The target is an alkyl hydroperoxide reductase from Flavobacteriaceae, or possibly one domain of it.

Target sequence: MLKKFLYILFVVSLTVQAQKTTFSKEALEEKMTAIDGSEITFGNILKKYEGKVIVLDIWASWCSDCIKGMPKVKKLQEAYKNSNTVFVFMSLDRAKDSWKKGIERFSVIGEHYFIDAGWKPSAFCKDIELDWIPRYMIIDKTGKIAYYKAIKANDEQFINYLKSLQ

The binding site spans two helical stretches of the target, one bearing S64, I67, K68, M70, P71, K72, K74 and K75, the other S98, K101, E104, R105 and F106. Loop residues S61, W62 and R94 complete it. The binder is an 87-residue minibinder with four helices.

Starting binder sequence: QLPPLDSSGYRSPEDLVEAFRERREQIRAAYRANGEDPDDPYVDFEALIEILWSVDEEEQPELKAVVEAAIAELDNTPAYQAFKARQ

Folding the sequences together gives this model.
């Protein structure tokens, strides 16, 4: 009886083991393209927004679920328009032309970057275990991962966590 | 550049079909004006997305479900799957 109880407590303690809070070196060094055409590493993207809460949105213009969900993202952007929060969109489009057309066609407002490596070769995508888009993350003001994974912009837990960081 | 859809008249799935046909033609015209292919499979996706965005989820959940089903059907077509693979 006592040994089983102690084992259960030990196992529960292990399952509460911490969520990933940092990006790998390989992810931080990954080169991406900013909307103005300049090259920037993911680490320098994070540094550019240091001191702000980052809502990271990983999407593509060919992604039906991403586009269907865009009004929920826009509602969230409106709610945080006067806060110290930035919305950073990371695109998995296969061509930069499709990426820029998608931004225009769907009026995707925010900070835009292109994942030049593509989904499977990207160290960033591997590091965050990307298996679905849209993918949402929250990065706190110090550049740490505060919320690892949501797949809907209106996810209640995601929204509550974003609010708590304000 | 197209004006937002007017959703005030949506009462039935038939209204959605008419909105789709009208919007599809507007998008095709915009593609032609830009030197793009008006028969691009993305045209239908654009039209359905704009209709989906115009339907009030709380007031018209059944109409929203109809549009979502249409997007899912498009998404599953071999032609659209081939198009997505080339993007």
């Amino acid at each position: 009886m006592l040994k089983k109880f102690l084992y259960i407590l030990f196992v529960v303690s292990l399952t509460v083991q911490a969520q990933k809070t940092t990006f790998s070196k390989e992810a931080l060094e990954e080169k991406m393209t900013a909307i103005d055409g300049s090259e920037i590493t993911f680490g320098n993207i994070l540094k550019k927004y240091e001191g702000k809460v980052i809502v990271l949105d990983i999407w593509a213009s060919w992604c039906s679920d991403c586009i269907k969900g865009m009004p929920k993202v826009k509602k969230l952007q409106e709610a945080y328009k006067n806060s110290n929060t930035v919305f950073v969109f990371m695109s998995l489009d296969r061509a930069k032309d499709s990426w820029k057309k998608g931004i225009e066609r769907f009026s995707v407002i925010g900070e835009h970057y292109f994942i030049d490596a593509g989904w499977k070769p990207s160290a960033f995508c591997k590091d965050i275990e990307l298996d679905w888009i849209p993918r949402y993350m929250i990065i706190d003001k110090t550049g740490k991962i505060a919320y690892y994974k949501a797949i809907k912009a209106n996810d209640e837990q995601f929204i509550n966590y974003l609010k708590s960081l304000q | 550049q197209l004006p937002p859809l007017d959703s005030s008249g949506y009462r039935s799935p038939e209204d959605l079909v008419e909105a789709f046909r009208e919007r599809r033609e507007q998008i095709r015209a915009a593609y032609r004006a830009n030197g793009e292919d008006p028969d691009d499979p993305y045209v239908d996706f654009e039209a359905l997305i704009e209709i989906l965005w115009s339907v009030d989820e709380e007031e018209q959940p059944e109409l929203k479900a109809v549009v979502e089903a249409a997007i899912a059907e498009l998404d599953n077509t071999p032609a659209y799957q081939a198009f997505k693979a080339r993007q």

All structures and binding effects here come from computation rather than experiment. Each mutant is made from, and compared with, the parent sequence, meaning the best design so far.

The first mutant is Y31S, in helix 1 of the binder, where the tyrosine hydrogen bonds to target R105. It is predicted to weaken binding. No reliable bound arrangement emerges, so the cause is uncertain, though serine is probably too short to reach the arginine.

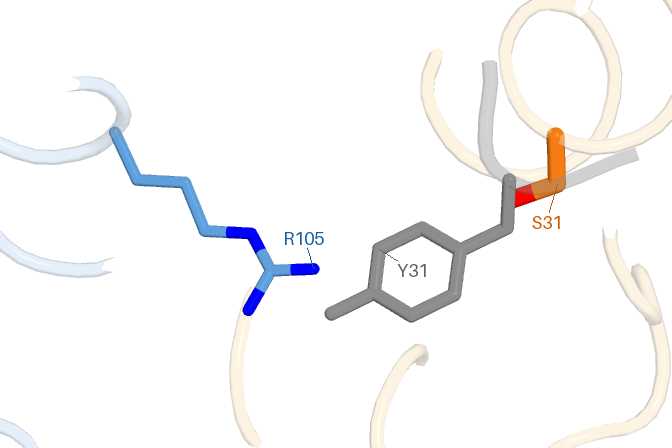
Y31S is overlaid on the parent pose beside target R105, with the old side chain gray, the new one orange and target residues blue. These views use one predicted model apiece and draw its polar contacts as dashes; some don't hold up in repeat predictions, and the text doesn't count them.

E46F alters a helix 2 glutamate that lies against target R105 and forms a salt bridge with it. The mutation is predicted to be deleterious. The complex cannot be modelled with confidence; phenylalanine gives up the charge pairing, and its rigid ring may fit poorly.

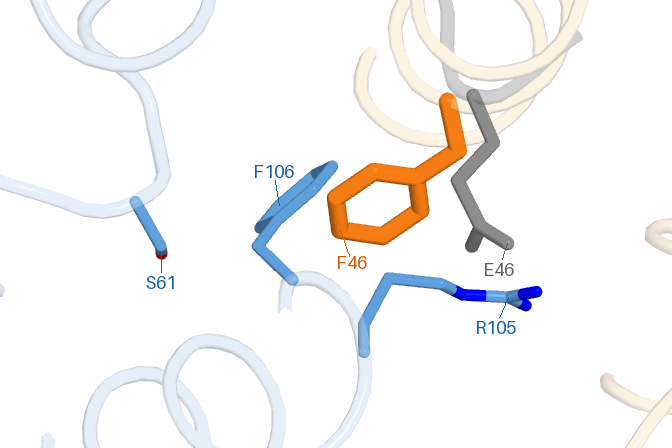
E46F is shown with target S61, R105 and F106.

In helix 3, D75Y replaces an aspartate that hydrogen bonds to target S64. This mutant is predicted to bind worse. Its placement is uncertain, but a bulky ring is plausibly a poor substitute for a compact hydrogen bond acceptor.

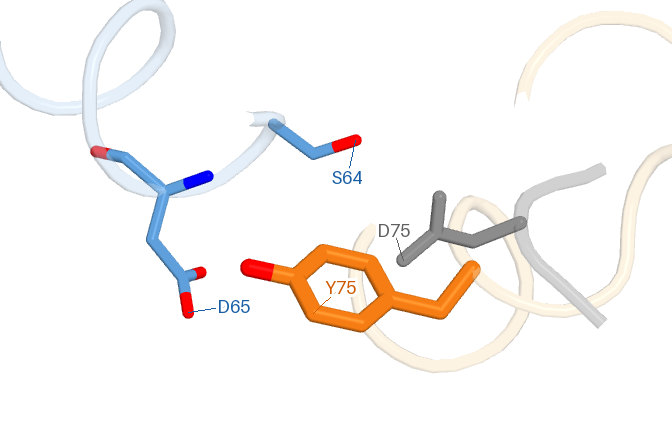
D75Y is overlaid on the parent pose near target S64 and D65.

Q1G removes the binder's N-terminal side chain, which only grazes target E104. It is predicted to diminish binding and leaves the docking unresolved. So faint a contact does not explain the result.

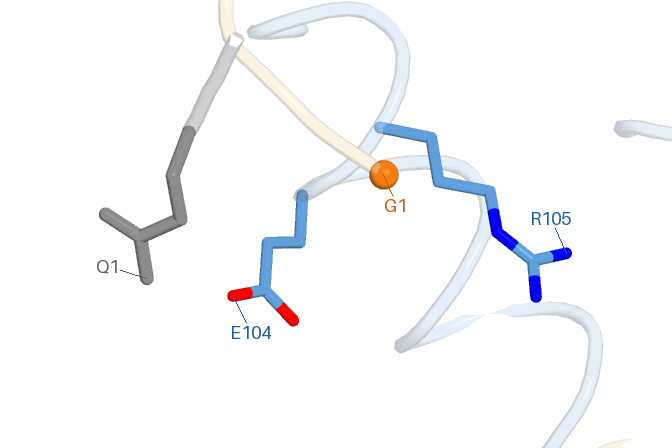
Q1G is overlaid on the parent pose near target E104 and R105.

W53F changes a helix 2 tryptophan that rests against target I67, M70, P71 and F106 and hydrogen bonds to the I67 backbone. The mutant is expected to be a weaker binder, and it finds no convincing position on the target. Phenylalanine covers less surface and lacks the indole NH, and either loss could matter.

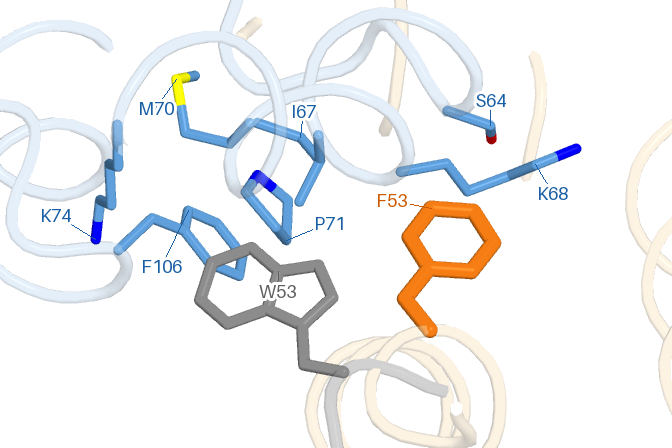
W53F is overlaid on the parent pose among target S64, I67, K68, M70, P71, K74 and F106.

E36Q removes the charge from a binder loop residue that forms salt bridges with target K101 and R105. It is predicted to be neutral. The glutamine merely brushes K101. Elsewhere, binder Y31, E57 and Q87 lose polar contacts with target R105, K72 and S98, respectively, while binder Y80 gains a hydrogen bond to the backbone of target W62. The loop's salt bridges appear dispensable, perhaps because water competes for them. The starting design remains the parent sequence.

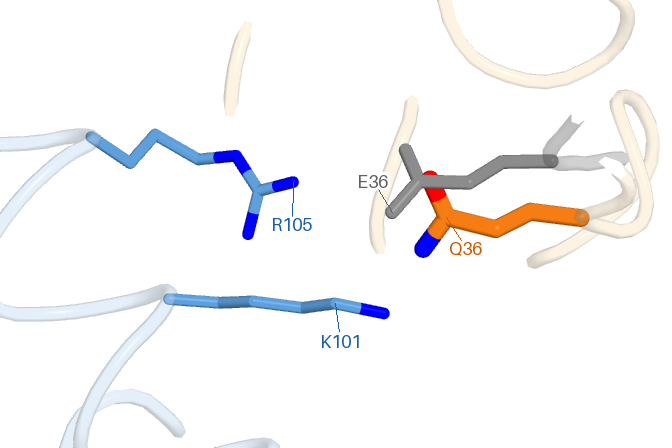
E36Q is shown with target K101 and R105.

I27V+E46L combines a helix 1 position that has no lasting target contact with the glutamate paired to target R105. The pair is predicted to strengthen binding and enters the parent sequence. V27 remains out of contact, while L46 lies against both R105 and F106 of the target. Binder Y31 loses its bond to R105, and binder Y42 its contact with F106. Leucine may suit the aromatic ring and the arginine's hydrocarbon stem while fitting where phenylalanine does not, but its effect cannot be separated from that of I27V.

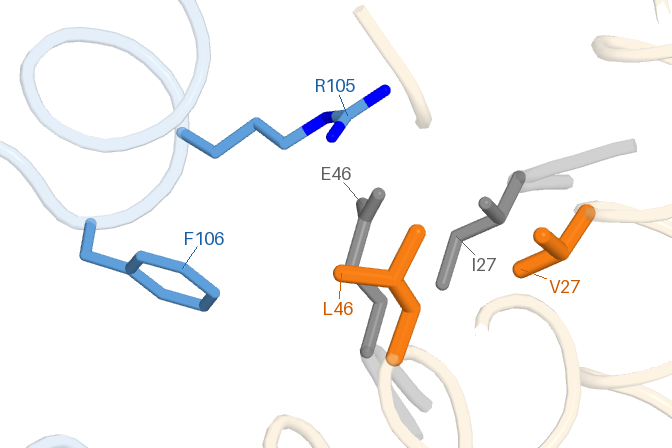
I27V+E46L is shown with target R105 and F106.

K84L substitutes a helix 4 lysine that leans on target W62. It is predicted to weaken binding greatly, and no dependable complex results. Lysine can offer a tryptophan ring both a long flexible chain and a positive charge, which branched, neutral leucine may be unable to replace.

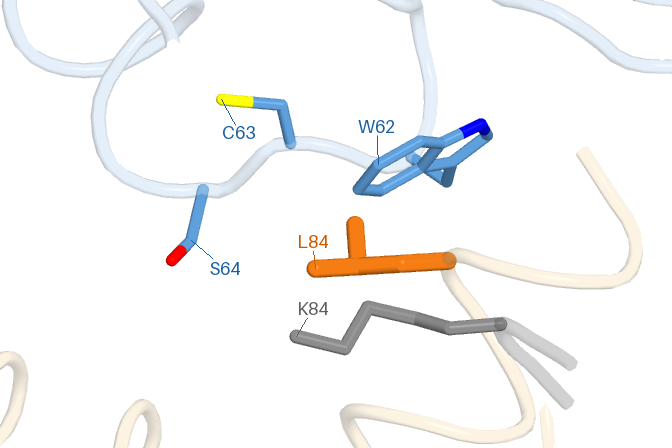
K84L is overlaid on the parent pose near target W62, C63 and S64.

P3E+A30E places glutamates in the binder's N-terminal loop and helix 1, where neither original residue holds a steady contact. This mutant is predicted to bind better and becomes the parent sequence. E3 stays clear of the target, but E30 forms a salt bridge with target R105, as does binder E50. Restoring acidic partners to this arginine is a plausible explanation, although P3E may also contribute.

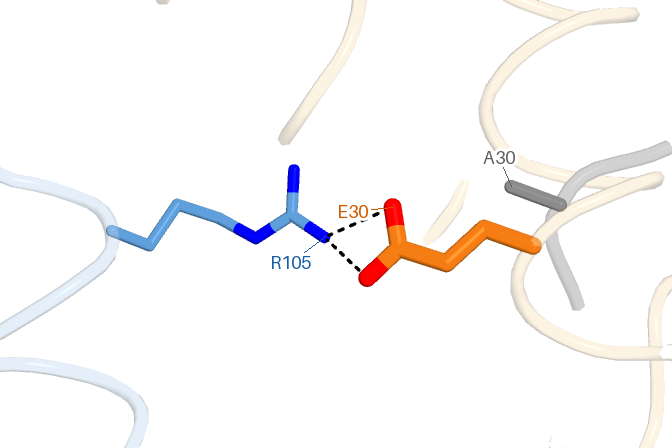
A30E is shown with target R105.

K64H alters a helix 3 lysine with no persistent target contact in the parent sequence. It is predicted to be beneficial and is kept. The histidine makes no steady contact either, and the bridge from binder E50 to target R105 disappears, so direct contacts do not account for the gain. In the starting design this lysine lay near target K72, so reduced repulsion is one possibility.

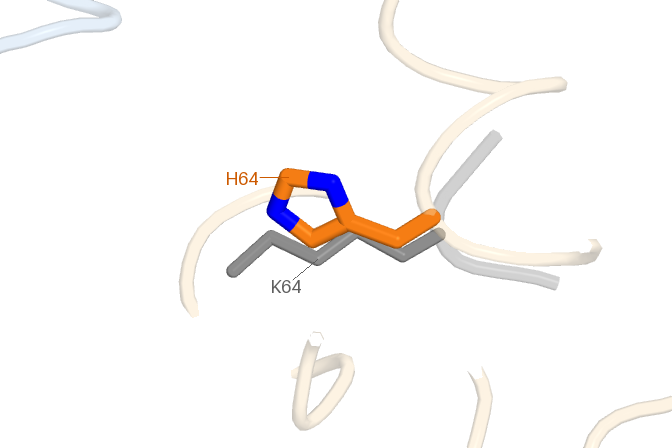
K64H is shown alone, with no target residue close enough to draw.

Also in helix 3, E68D shortens a glutamate that has no stable partner on the target. The mutation is predicted to boost binding and is carried forward. Binder D68 now forms a salt bridge with target K68. Since the charge is unchanged, the shorter side chain probably holds its carboxylate in a better position.

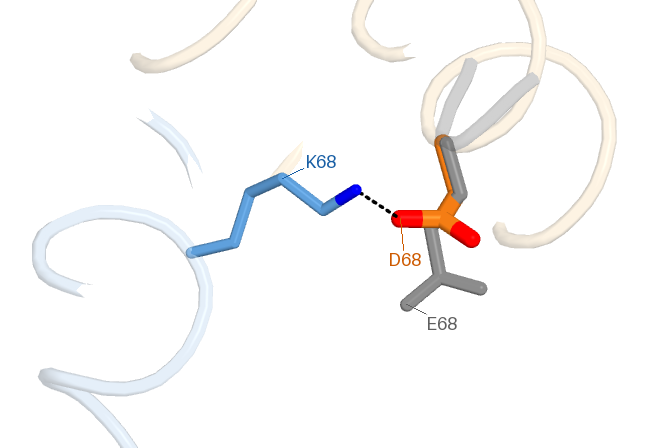
Binder mutation E68D is shown with target K68.

E30A+D68E restores the starting residues at the binder positions that bridge to target R105 and K68. The mutant is expected to be a much weaker binder. A30 has no steady contact, E68 only skims the lysine, and binder W53 loses a contact it has acquired with target K74. This supports the value of the salt bridges, without showing how the loss divides between them.

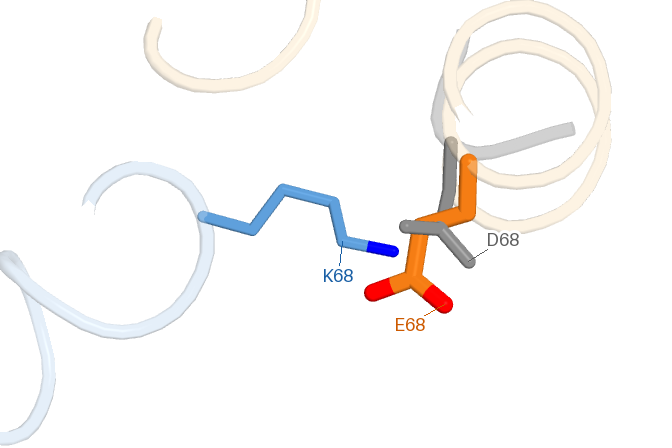
Binder mutation D68E is shown with target K68.

F45M changes a helix 2 ring that sits against target S64 and I67. It is predicted to diminish binding. Methionine keeps the S64 contact but loses I67, and the interface shifts: binder L46 leaves target R105, binder W53 leaves target K74, binder Y42 picks up target W62 and S64, and binder E36 trades target K101 for R105. The ring may both cover I67 and steady its neighbors.

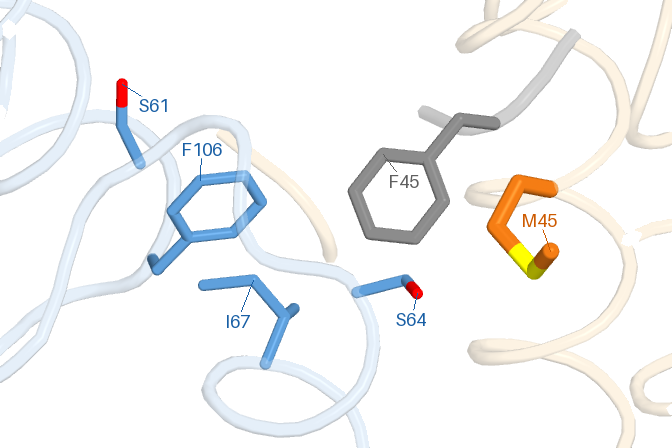
F45M is shown with target S61, S64, I67 and F106.

L46F+I49L alters two helix 2 residues, the leucine against target R105 and F106 and the isoleucine against target I67 and K68. The combination is predicted to be strongly deleterious, with no trustworthy binding geometry. The result echoes E46F and suggests that a ring fits badly at position 46, but the altered branching at 49 could share responsibility.

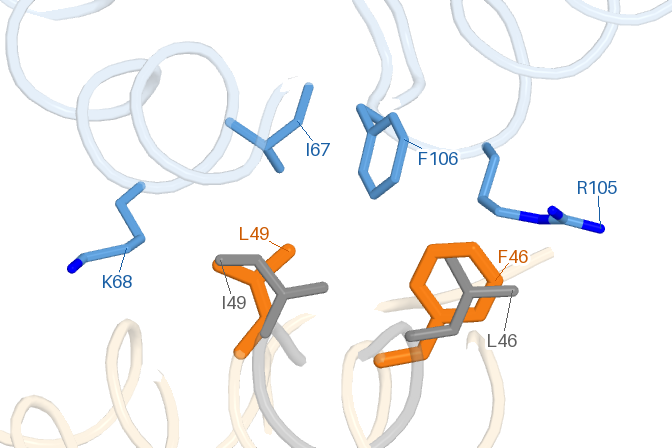
L46F+I49L is shown with target I67, K68, R105 and F106.

R11E reverses the charge of a binder loop residue that makes no regular target contact. It is predicted to leave binding about the same and is not retained. The glutamate likewise finds no partner, suggesting that extra negative charge does little away from the interface.

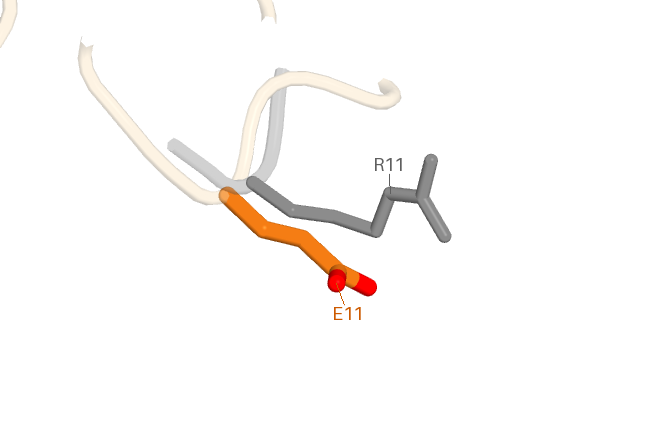
R11E is shown alone, with no target residue close enough to draw.

I49D+W53F changes the isoleucine against target I67 and K68 together with the tryptophan that now spans target I67, M70, P71, K74 and F106. This mutant is predicted to bind far worse, and its position on the target is indeterminate. W53F alone is already predicted to be deleterious in the starting design. Aspartate may add the cost of burying a charge beside I67, though that mutation is not tested separately.

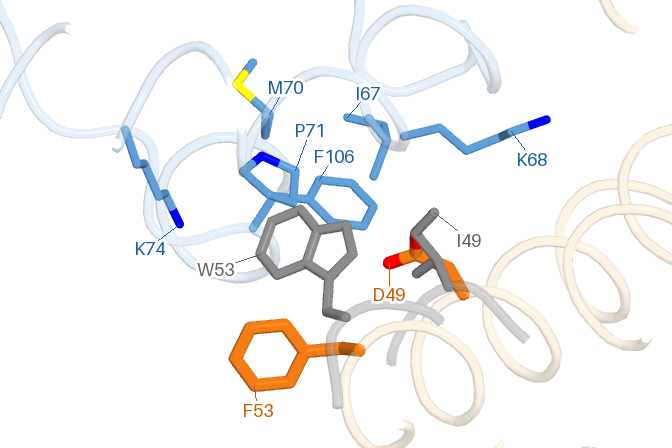
I49D+W53F is shown with target I67, K68, M70, P71, K74 and F106.

The best design overall carries P3E+I27V+A30E+E46L+K64H+E68D. It is predicted to bind far better than the starting design, and its interface is modelled with confidence.

Final binder sequence: QLEPLDSSGYRSPEDLVEAFRERREQVRAEYRANGEDPDDPYVDFLALIEILWSVDEEEQPELHAVVDAAIAELDNTPAYQAFKARQ

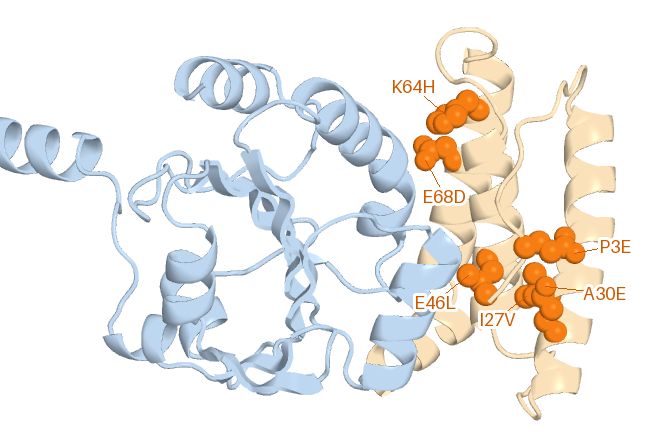
The final complex is shown with the target pale blue, the binder pale orange and the side chains that differ from the start as orange spheres.

For this target, the predictions favor a hydrophobic face on binder helix 2 that covers target I67, M70, P71 and F106. They favor phenylalanine at binder position 45, leucine at 46 and tryptophan at 53, with isoleucine retained at 49, although the evidence at 46 and 49 rests largely on paired mutations. Around that face they favor well-placed acids: E30 for target R105, D68 for target K68 and D75 for target S64. Binder K84 is best kept against target W62. Histidine is preferred to lysine at binder position 64, and Q1 and Y31 are worth retaining, though the final contacts explain these preferences poorly.

The predictions argue against shrinking the aromatic side chains at binder positions 45 and 53, placing a bulky ring at 46 or 75, substituting leucine at 84 and, less certainly, putting a charge at 49. Charge changes at loop positions 11 and 36 are predicted to matter little, so an acid appears most useful where its position and length suit a particular basic residue of the target.